How do you get a grip on a surface where charged and greasy side chains sit side by side? Covering hydrophobic groups pays, but pulling water away from a charge costs energy unless a partner takes its place. That was the problem posed by our target, a DUF3006 domain-containing protein from Clostridium.

Here was the target sequence: MKEMFYIVDRIEGNNAILEDKEGNIINVEITNIRGNLKEGSVLYKKDSLYFIDEEATRIRSEEINNLLKGLWED

And here was the starting antibody Fv: VH: EVQLVQSGAEVKKPGSSVKVSCKASGGTINIYAISWVRQAPGQGLEWMGAINLIYGATNYAQKFQGRVTITADESTSTAYMELSSLRSEDTAVYYCARGITRRGEPGYWGQGTLVTVSS VL: NFMLTQPHSVSESPGKTVTISCTRSSGIIDRRKLQWYQQRPGSAPTTVIYEANKRASGVPDRFSGSIDSSSNSASLTISGLKTEDEADYYCQSYSIMGVHVVFGGGTKLTVL

Predicted complex (target, then binder):
Amino acid sequence: MKEMFYIVDRIEGNNAILEDKEGNIINVEITNIRGNLKEGSVLYKKDSLYFIDEEATRIRSEEINNLLKGLWED
Amino acid sequence: EVQLVQSGAEVKKPGSSVKVSCKASGGTINIYAISWVRQAPGQGLEWMGAINLIYGATNYAQKFQGRVTITADESTSTAYMELSSLRSEDTAVYYCARGITRRGEPGYWGQGTLVTVSS
Amino acid sequence: NFMLTQPHSVSESPGKTVTISCTRSSGIIDRRKLQWYQQRPGSAPTTVIYEANKRASGVPDRFSGSIDSSSNSASLTISGLKTEDEADYYCQSYSIMGVHVVFGGGTKLTVL
Repeated sequence: MKEMFYIVDRIEGNNAILEDKEGNIINVEITNIRGNLKEGSVLYKKDSLYFIDEEATRIRSEEINNLLKGLWED
Repeated sequence: EVQLVQSGAEVKKPGSSVKVSCKASGGTINIYAISWVRQAPGQGLEWMGAINLIYGATNYAQKFQGRVTITADESTSTAYMELSSLRSEDTAVYYCARGITRRGEPGYWGQGTLVTVSS
Repeated sequence: NFMLTQPHSVSESPGKTVTISCTRSSGIIDRRKLQWYQQRPGSAPTTVIYEANKRASGVPDRFSGSIDSSSNSASLTISGLKTEDEADYYCQSYSIMGVHVVFGGGTKLTVL
């Protein structure tokens, strides 16, 4: 289910830049995020904190990386 | 320099299917996503979906879900887009493009493939 | 999801400056995901600007891009207009949540 979650678009300094279900960009301090944070992490919000959904992250990680990132041969 | 070379123009009847190819060549090429974008006569650009050339993972625009199939052959660096149940409004130039969803790199476009759907 | 709105057409004389706007309907415009393409008649699009303000290789300095946060819009600015700049220009962005790509409706630039 894609509803009620956020995806980490990128990490800049002490902030994670998230995308919500409507495509809005949300800036969240890393200190308010619980779990193993990385680009492509799927988060849900509870109260004022964000929690990484490791199962959803694993499922979505390949799709996001394949679409948004590529590898270049040196 | 990377180049995207597409298959030639096609004329199709309503209800049939079309499959367009897009070969990535030139320079050294590795893993990246290829998008398919179409443009009806006199109209703007419309994204249809994308595929990673190596892993075959796909994403489709909701409008085309169920009618479009995007595949790839990693050994030849070729992506394919197949659109089924063609209608007259599917008449368009179909482009493959890369880098339109990737940060840090400009997009590159194929030359386009005209598909005409007429009875 | 969101739309990107561009003026249908703009025109200006050679040597002058033109600005083409691209307004995002919902959600905050993200400069890391904002591109501009040029399409000359009969040709495939080519990239002129990526990440809102970075020029693609071979694109002259007279092409520049910017973001105006207050209007939630991007702008493509072309100074020192040349007749060869006459083309359609598209802005484009994407969302990773819905995994979809959005193009603006396009702007026809006429150089008189």

Every structure and every verdict on binding came from computed models of the interface, and none was checked by experiment. I'll number residues sequentially along each chain and mark the antibody's with VH or VL, so unmarked residues belong to the target.

The first step was VL M97F, in CDR-L3, and it was predicted to improve binding. The starting antibody could not be placed on the target with confidence. Now VL Phe97 rested against Phe5, Ile7, Glu19, Asp20 and Lys21, while its backbone hydrogen-bonded to Glu19 and Arg60. A flat, rigid ring probably covered this patch, formed mostly by strands, better than a flexible methionine could. This became the running best.

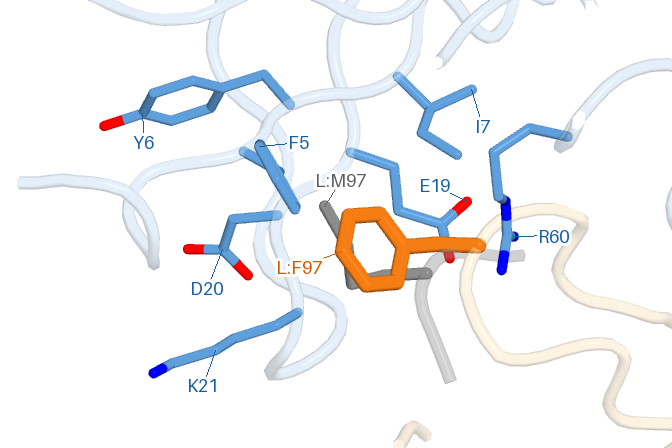
VL M97F, with the old side chain gray, the new one orange, and target residues including Phe5, Ile7, Glu19 and Arg60 blue. Dashes in these pictures mark polar contacts in a single prediction; the description keeps to bonds found in a majority of the models.

Next came VH T101R, in CDR-H3, which the calculation disfavored. The threonine had only grazed Trp72 and Asp74. You might expect arginine to suit that acidic end of the target, but the variant had no reliable docking arrangement. Perhaps the longer side chain was hard to accommodate. The threonine stayed.

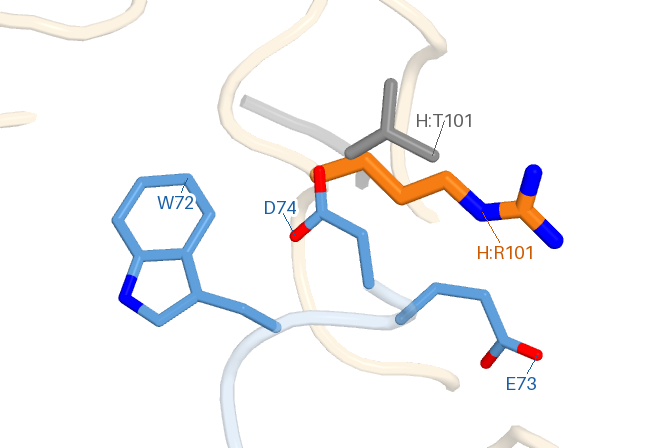
VH T101R laid onto the earlier pose, beside Trp72, Glu73 and Asp74.

The third step paired VH I31R with VH Y32H in CDR-H1, and was predicted to impair binding. VH Ile31 had made no lasting contact, and VH Tyr32 had just brushed Glu73. With both replaced, the antibody's placement became uncertain, which such slight contacts did little to explain. Neither change was kept.

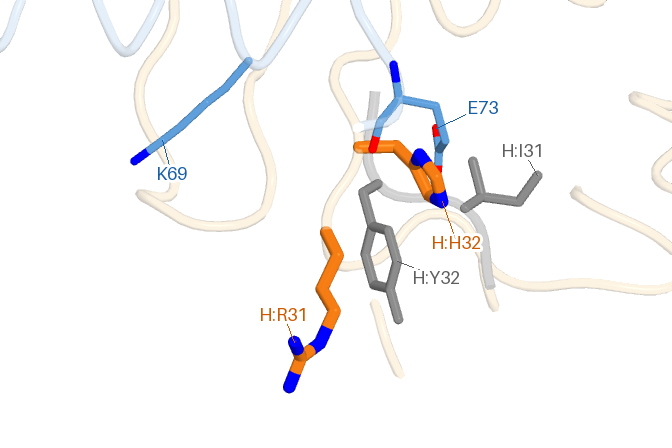
VH I31R and VH Y32H laid onto the earlier pose, near Lys69 and Glu73.

Step four combined VH Y32L, VH L53P, VH I54T and VL F97M, a set predicted to be harmful. Of the VH residues, only the tyrosine had touched the target with any consistency, and lightly at that. Restoring methionine removed the ring lying against Phe5 and Ile7, and no convincing complex emerged. That reversal was the natural suspect, although the other changes could have contributed. The running best stood.

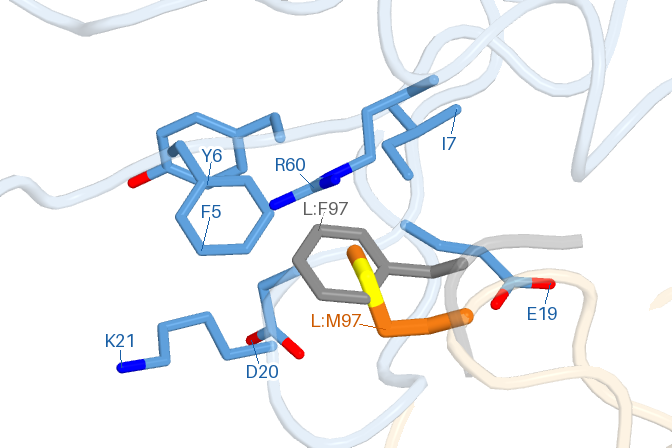
VL F97M among Phe5, Ile7, Glu19, Lys21 and Arg60.

Then came VH R102V with VL F97S, and the calculation strongly disfavored them. VH Arg102 had leaned on Trp72, while VL Phe97 had covered the strand patch. Both replacements were much smaller, so packing may have been lost at two places at once. The model no longer settled on a pose, and the pair was dropped.

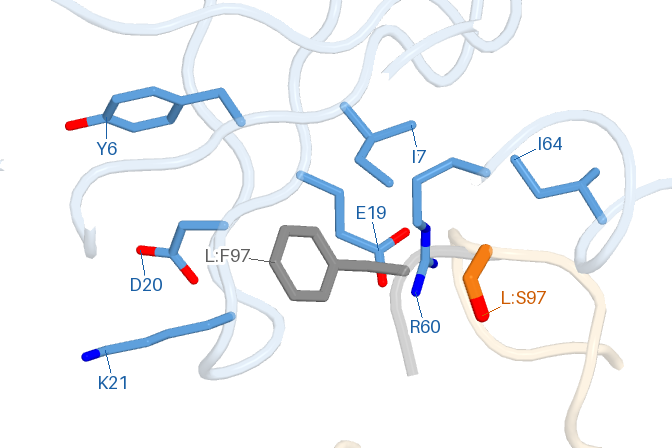
VL F97S laid onto the earlier pose, with Ile7, Glu19, Lys21 and Arg60.

In step six, VH A33T and VL Y94R were predicted to impair binding severely. VH Ala33 had nestled against Gly70, and VL Tyr94 had hydrogen-bonded to Trp72. A branched threonine might have crowded the close approach that alanine and glycine allow, or arginine might have been a poor substitute for the ring. With no trustworthy structure for the variant, both readings stayed open. It was set aside.

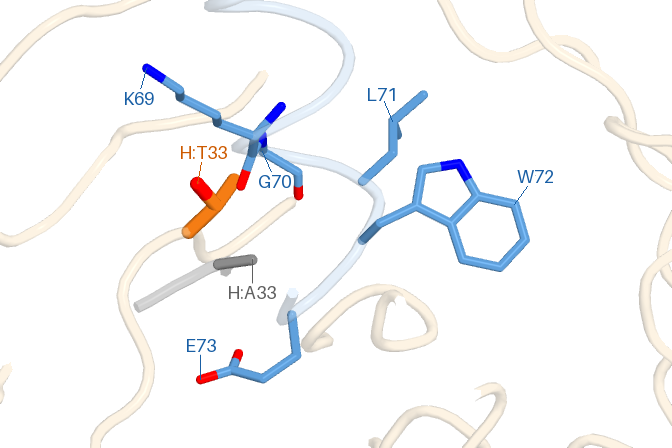
VH A33T laid onto the earlier pose, facing the stretch from Lys69 to Glu73.

VL Y50D, a framework change, was predicted to be harmless, though no help either. Neither tyrosine nor aspartate kept up any contact with the target, which presumably explained why so large a shift in chemistry mattered so little. The running best retained its tyrosine.

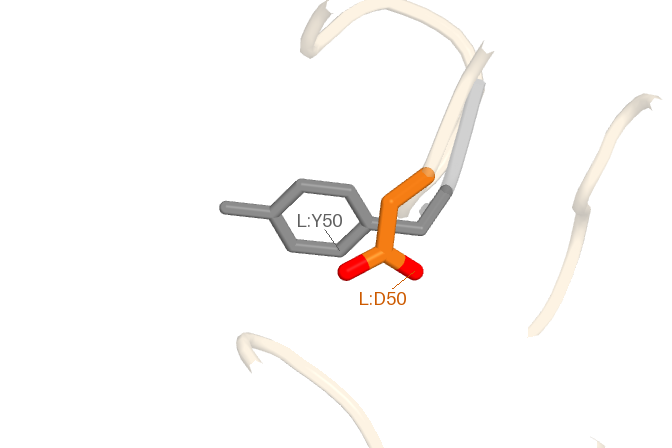
VL Y50D, with the old binder laid onto the new pose and no target residue near enough to draw.

Step eight brought VH A33P, VH G99H, VH I100K and VL I96R, which together were predicted to be very harmful. Beforehand, VH Ala33 had sat against Gly70, VH Gly99 had skimmed Leu71, and VH Ile100 had skimmed Leu71 and Trp72. VL Ile96 had packed against Ile7 and Asp9, with a backbone hydrogen bond to Arg60. Afterwards the complex was poorly defined. Putting charges in place of isoleucines beside hydrophobic groups may have been costly, but no single change could be blamed, and all were discarded.

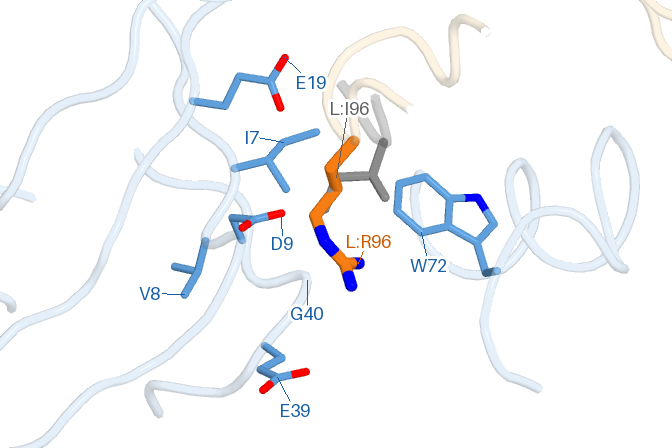
VL I96R with Ile7, Val8, Asp9, Glu19 and Glu39.

Step nine joined VH G104R to VL I28T, and was predicted to improve binding greatly. VH position 104 had no persistent contact before or after. In CDR-L1, however, VL Ile28 had only brushed Ile25, whereas VL Thr28 packed against Asn24 and Ile25 and hydrogen-bonded to the Ile25 backbone. Its own backbone also bonded to that of Gly23. Elsewhere, VL Ile96 lost its backbone hydrogen bond to Arg60.

Think about what threonine offers: it is branched like isoleucine, but smaller, with a hydroxyl that can satisfy an exposed peptide group. That made it the likelier source of the gain, although it was never tried alone. Both changes entered the running best.

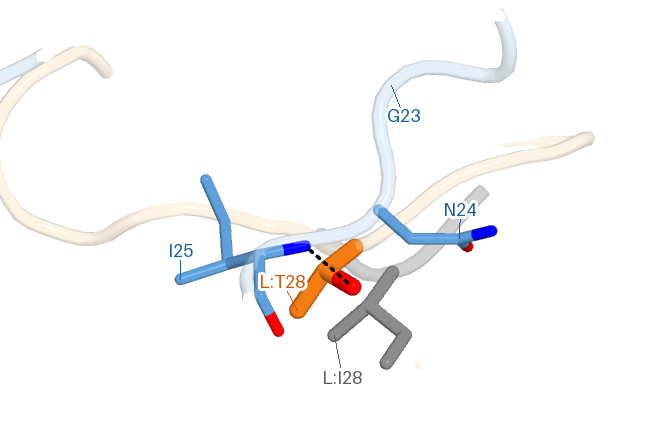
VL I28T beside Gly23, Asn24 and Ile25, with the old binder laid onto the new pose.

VH T58S and VL F97W followed, leaving predicted binding about the same. The serine gave up a faint touch on Asn66. The tryptophan covered much the same patch as phenylalanine, adding Tyr6 and losing the packing against Glu19, while preserving the backbone bonds to Glu19 and Arg60. Elsewhere, VH Tyr55 gained a hydrogen bond to Lys69, and VH Arg104 met Asp74. So a larger aromatic seemed tolerable, but the new contacts brought no net benefit, and the pair was not adopted.

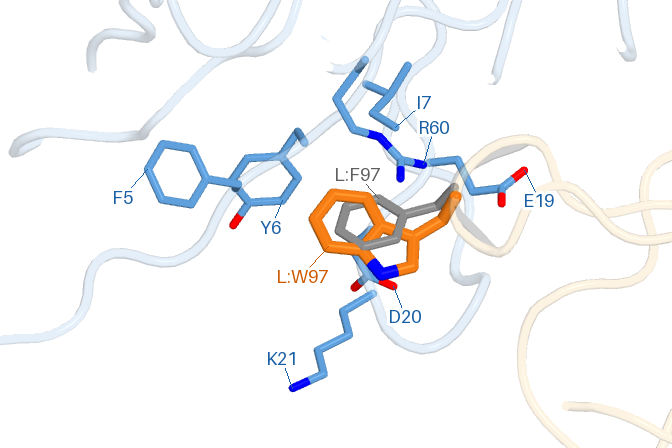
VL F97W with Phe5, Tyr6, Ile7, Glu19 and Lys21.

Step eleven, VL V99T, was strongly disfavored by the calculation. The valine had rested against Glu63 and Leu67 on the target's helix, and with threonine the antibody could no longer be placed reliably. These side chains have nearly the same shape, with a hydroxyl standing in for a methyl. The likely trouble was therefore polarity: a hydroxyl pressed against leucine gives up water and gets no hydrogen bond back. Valine remained.

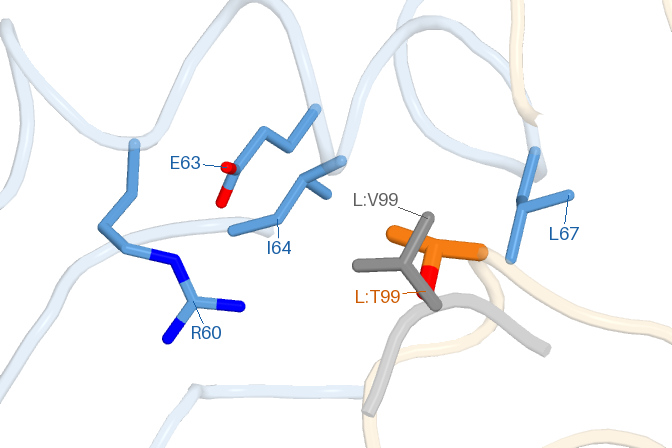
VL V99T laid onto the earlier pose, beside Arg60, Glu63, Ile64 and Leu67.

The calculation was indifferent to the next pair, VH R103N and VL G98I. VH Arg103 had formed salt bridges with Asp9 and Glu39, and the asparagine held no regular contact. VL position 98 traded a light touch on Glu19 for one on Lys21. Salt bridges can be worth little when water competes for both partners, and that may have applied here, unless the isoleucine offset a loss. The running best was unchanged.

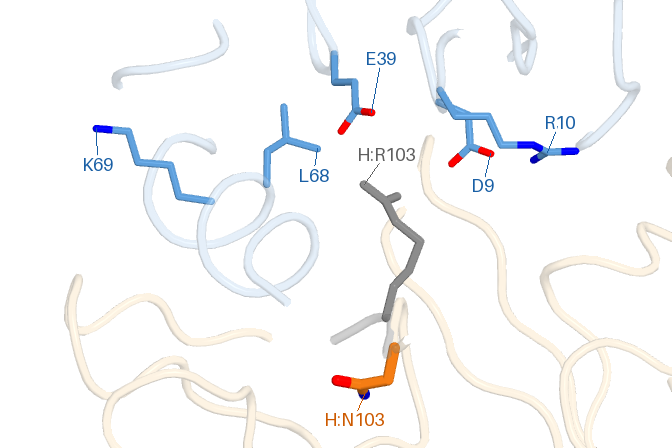
VH R103N with Asp9, Arg10, Glu39, Leu68 and Lys69.

In step thirteen, VL R31H and VL Y94G were predicted to be very harmful. VL Arg31 had merely grazed Glu12, and in this running best VL Tyr94 had no stable target contact. Yet the variant lacked a credible pose and was rejected. Direct contacts did not explain this. One possibility was that glycine loosened CDR-L3 by removing a supporting ring and freeing the backbone.

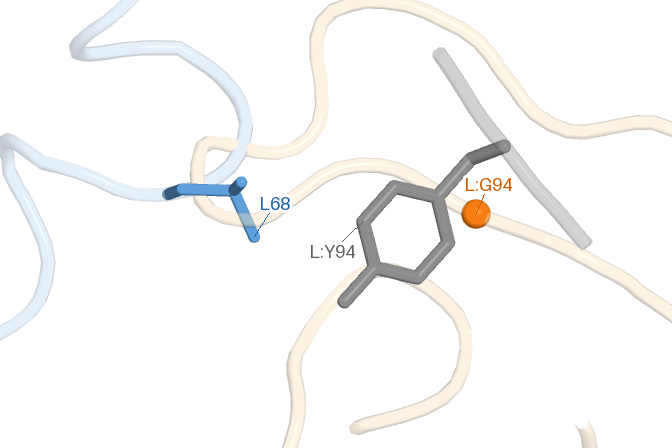
VL Y94G laid onto the earlier pose, near Leu68.

VL F97R, tried on its own, was predicted to impair binding sharply. The arginine still lay along Phe5, Ile7, Asp20 and Lys21, kept the backbone bond to Arg60, and even added hydrogen bonds to the backbones of Glu3 and Phe5. But both the packing and the backbone bond with Glu19 disappeared. Apparently a flexible, charged chain could reach most of the same neighbors without fitting them as a ring did. Phenylalanine kept its place.

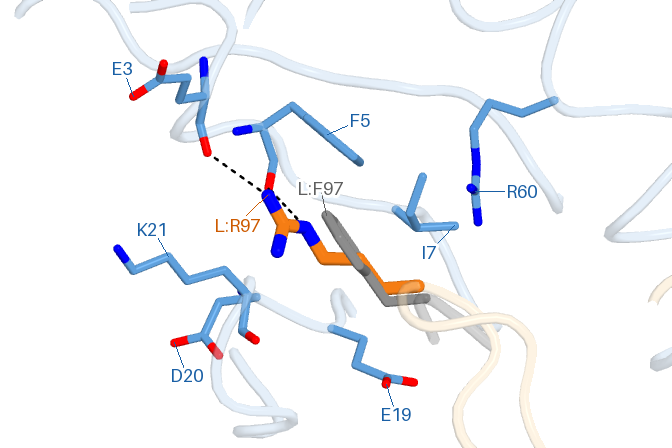
VL F97R among Glu3, Phe5, Ile7, Glu19 and Arg60.

Step fifteen combined VL Y94G with VL V99I, and the calculation came down heavily against it. Again the tyrosine had no steady contact to lose, while the valine had been seated against Glu63 and Leu67. No dependable complex formed in the model. Isoleucine might have crowded the helix, but the glycine had already appeared in another strongly disfavored pair, so isoleucine could not be judged separately. Neither went forward.

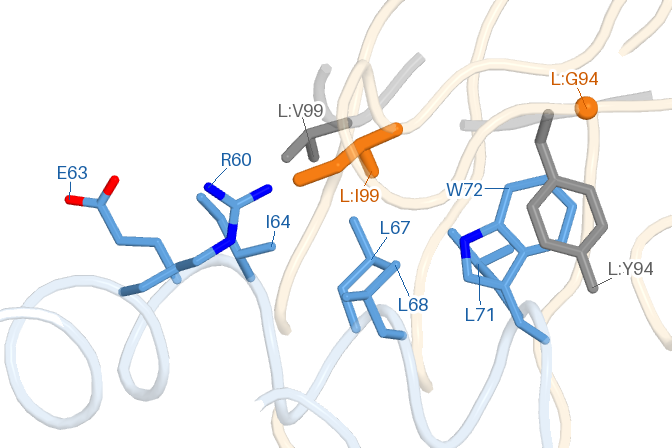
VL V99I and VL Y94G with Glu63, Ile64, Leu67, Leu68 and Leu71.

Then VH I54S, VH T58Y, VL I96F and VL F97H arrived together, and were predicted to impair binding greatly. VH position 54 stayed out of contact, and VH position 58 shifted its glancing touch from Asn66 to Leu67. The visible losses were in CDR-L3. VL Ile96 had packed against Ile7, Asp9, Glu19 and Leu68, whereas phenylalanine there packed only against Asp9, though the backbone bond to Glu19 survived. VL His97 retained only Ile7 and lost the backbone bonds to Glu19 and Arg60. The loop's tip seemed to have come partly unseated, and the set was dropped.

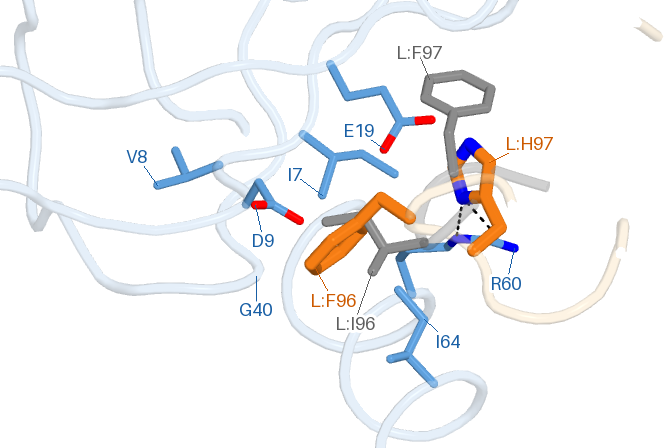
VL I96F and VL F97H with Ile7, Asp9, Glu19 and Arg60.

Step seventeen comprised VH T58A, VH E105N, VL K33R and VL H100L, and was predicted to be helpful. The contacts at these positions gave little clue why. VH position 58 still brushed Asn66, VL position 100 still brushed Leu67, and VH position 105 stayed clear of the target. VL Arg33, like the lysine before it, formed salt bridges with Asp9 and Glu19 while lying near the positive Arg10. Arginine may have spanned the carboxylates better, or removing a glutamate may have eased repulsion from an acidic target. The whole set joined the running best.

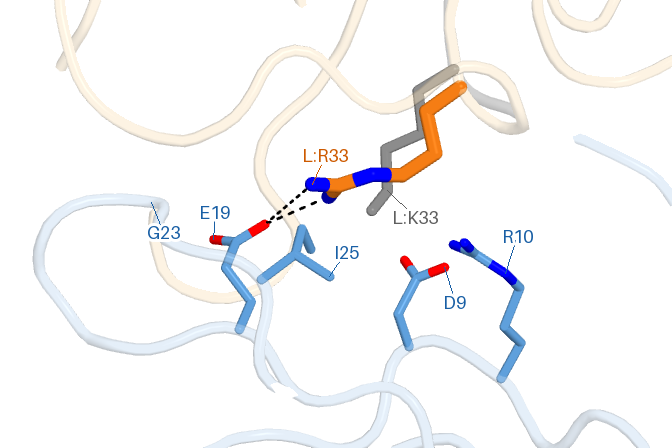
VL K33R with Asp9, Arg10, Glu19, Gly23 and Ile25.

VH P106F, in CDR-H3, was disfavored by the calculation. The proline had made no consistent contact, and the new ring reached Leu71. VH Thr101 also gained packing against Glu73, and VH Arg104 gained a salt bridge with Asp9 and a hydrogen bond to its backbone. But VL Arg33 lost its own salt bridge with Asp9. That exchange, or the loss of proline's rigidity, may have outweighed the additions, and the proline stayed.

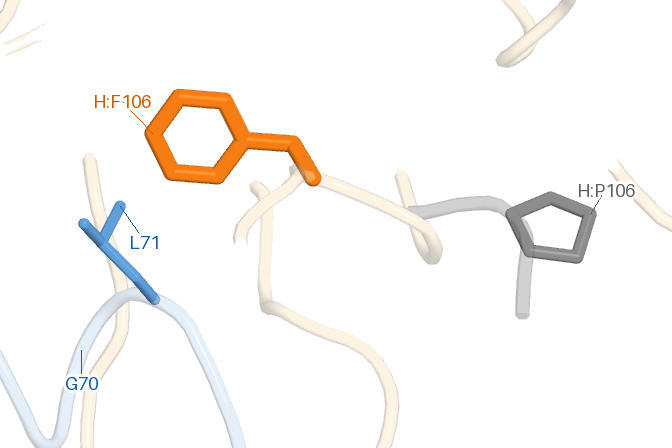
VH P106F near Gly70 and Leu71, with the old binder laid onto the new pose.

The overall best was therefore the design from step seventeen, carrying VH T58A, G104R and E105N, along with VL I28T, K33R, M97F and H100L. It was predicted to bind far better than the start, although its modelled interface earned only moderate confidence.

Here was its sequence: VH: EVQLVQSGAEVKKPGSSVKVSCKASGGTINIYAISWVRQAPGQGLEWMGAINLIYGAANYAQKFQGRVTITADESTSTAYMELSSLRSEDTAVYYCARGITRRRNPGYWGQGTLVTVSS VL: NFMLTQPHSVSESPGKTVTISCTRSSGTIDRRRLQWYQQRPGSAPTTVIYEANKRASGVPDRFSGSIDSSSNSASLTISGLKTEDEADYYCQSYSIFGVLVVFGGGTKLTVL

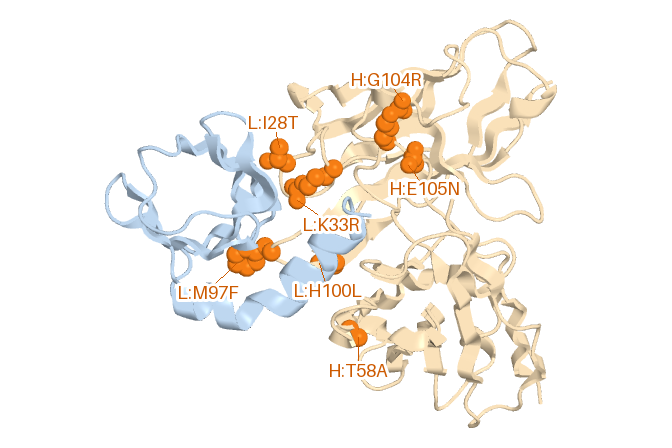
The whole final complex, with the target pale blue, the binder pale orange, and side chains that differ from the start as orange spheres.

So what did this target want? Above all, the predictions favored a CDR-L3 that laid nonpolar side chains across both strands and helix. That meant phenylalanine at VL 97 against Phe5 and Ile7, with tryptophan apparently tolerated, and valine at VL 99 against Glu63 and Leu67. VL Ile96, never varied alone, reached Ile7, Ile64 and Leu68. The same loop answered the neighboring charges, through backbone bonds to Glu19 and Arg60 and hydrogen bonds from VL Ser95 to Glu19 and VL Tyr94 to Asp9.

Around that center, the favored design had a small hydrogen-bonding threonine at VL 28 beside Gly23 to Ile25, and a positive side chain at VL 33 for Asp9 and Glu19. VL Asp30 paired with Arg10, and VL Arg32 with Glu12. On the VH side, CDR-H2 met Glu63 and Asn66, while CDR-H3 reached Leu71 and Asp9.

As for what to avoid, the predictions spoke most clearly against arginine at VL 97 and threonine at VL 99. They also disfavored every combination that removed VL Tyr94, replaced VL Ile96 or VH Ala33, or put a smaller residue at VL 97. Extra hydrogen bonds and salt bridges were no guarantee of a predicted gain. What the calculation favored was snug hydrophobic packing, with partners for the polar groups beside it.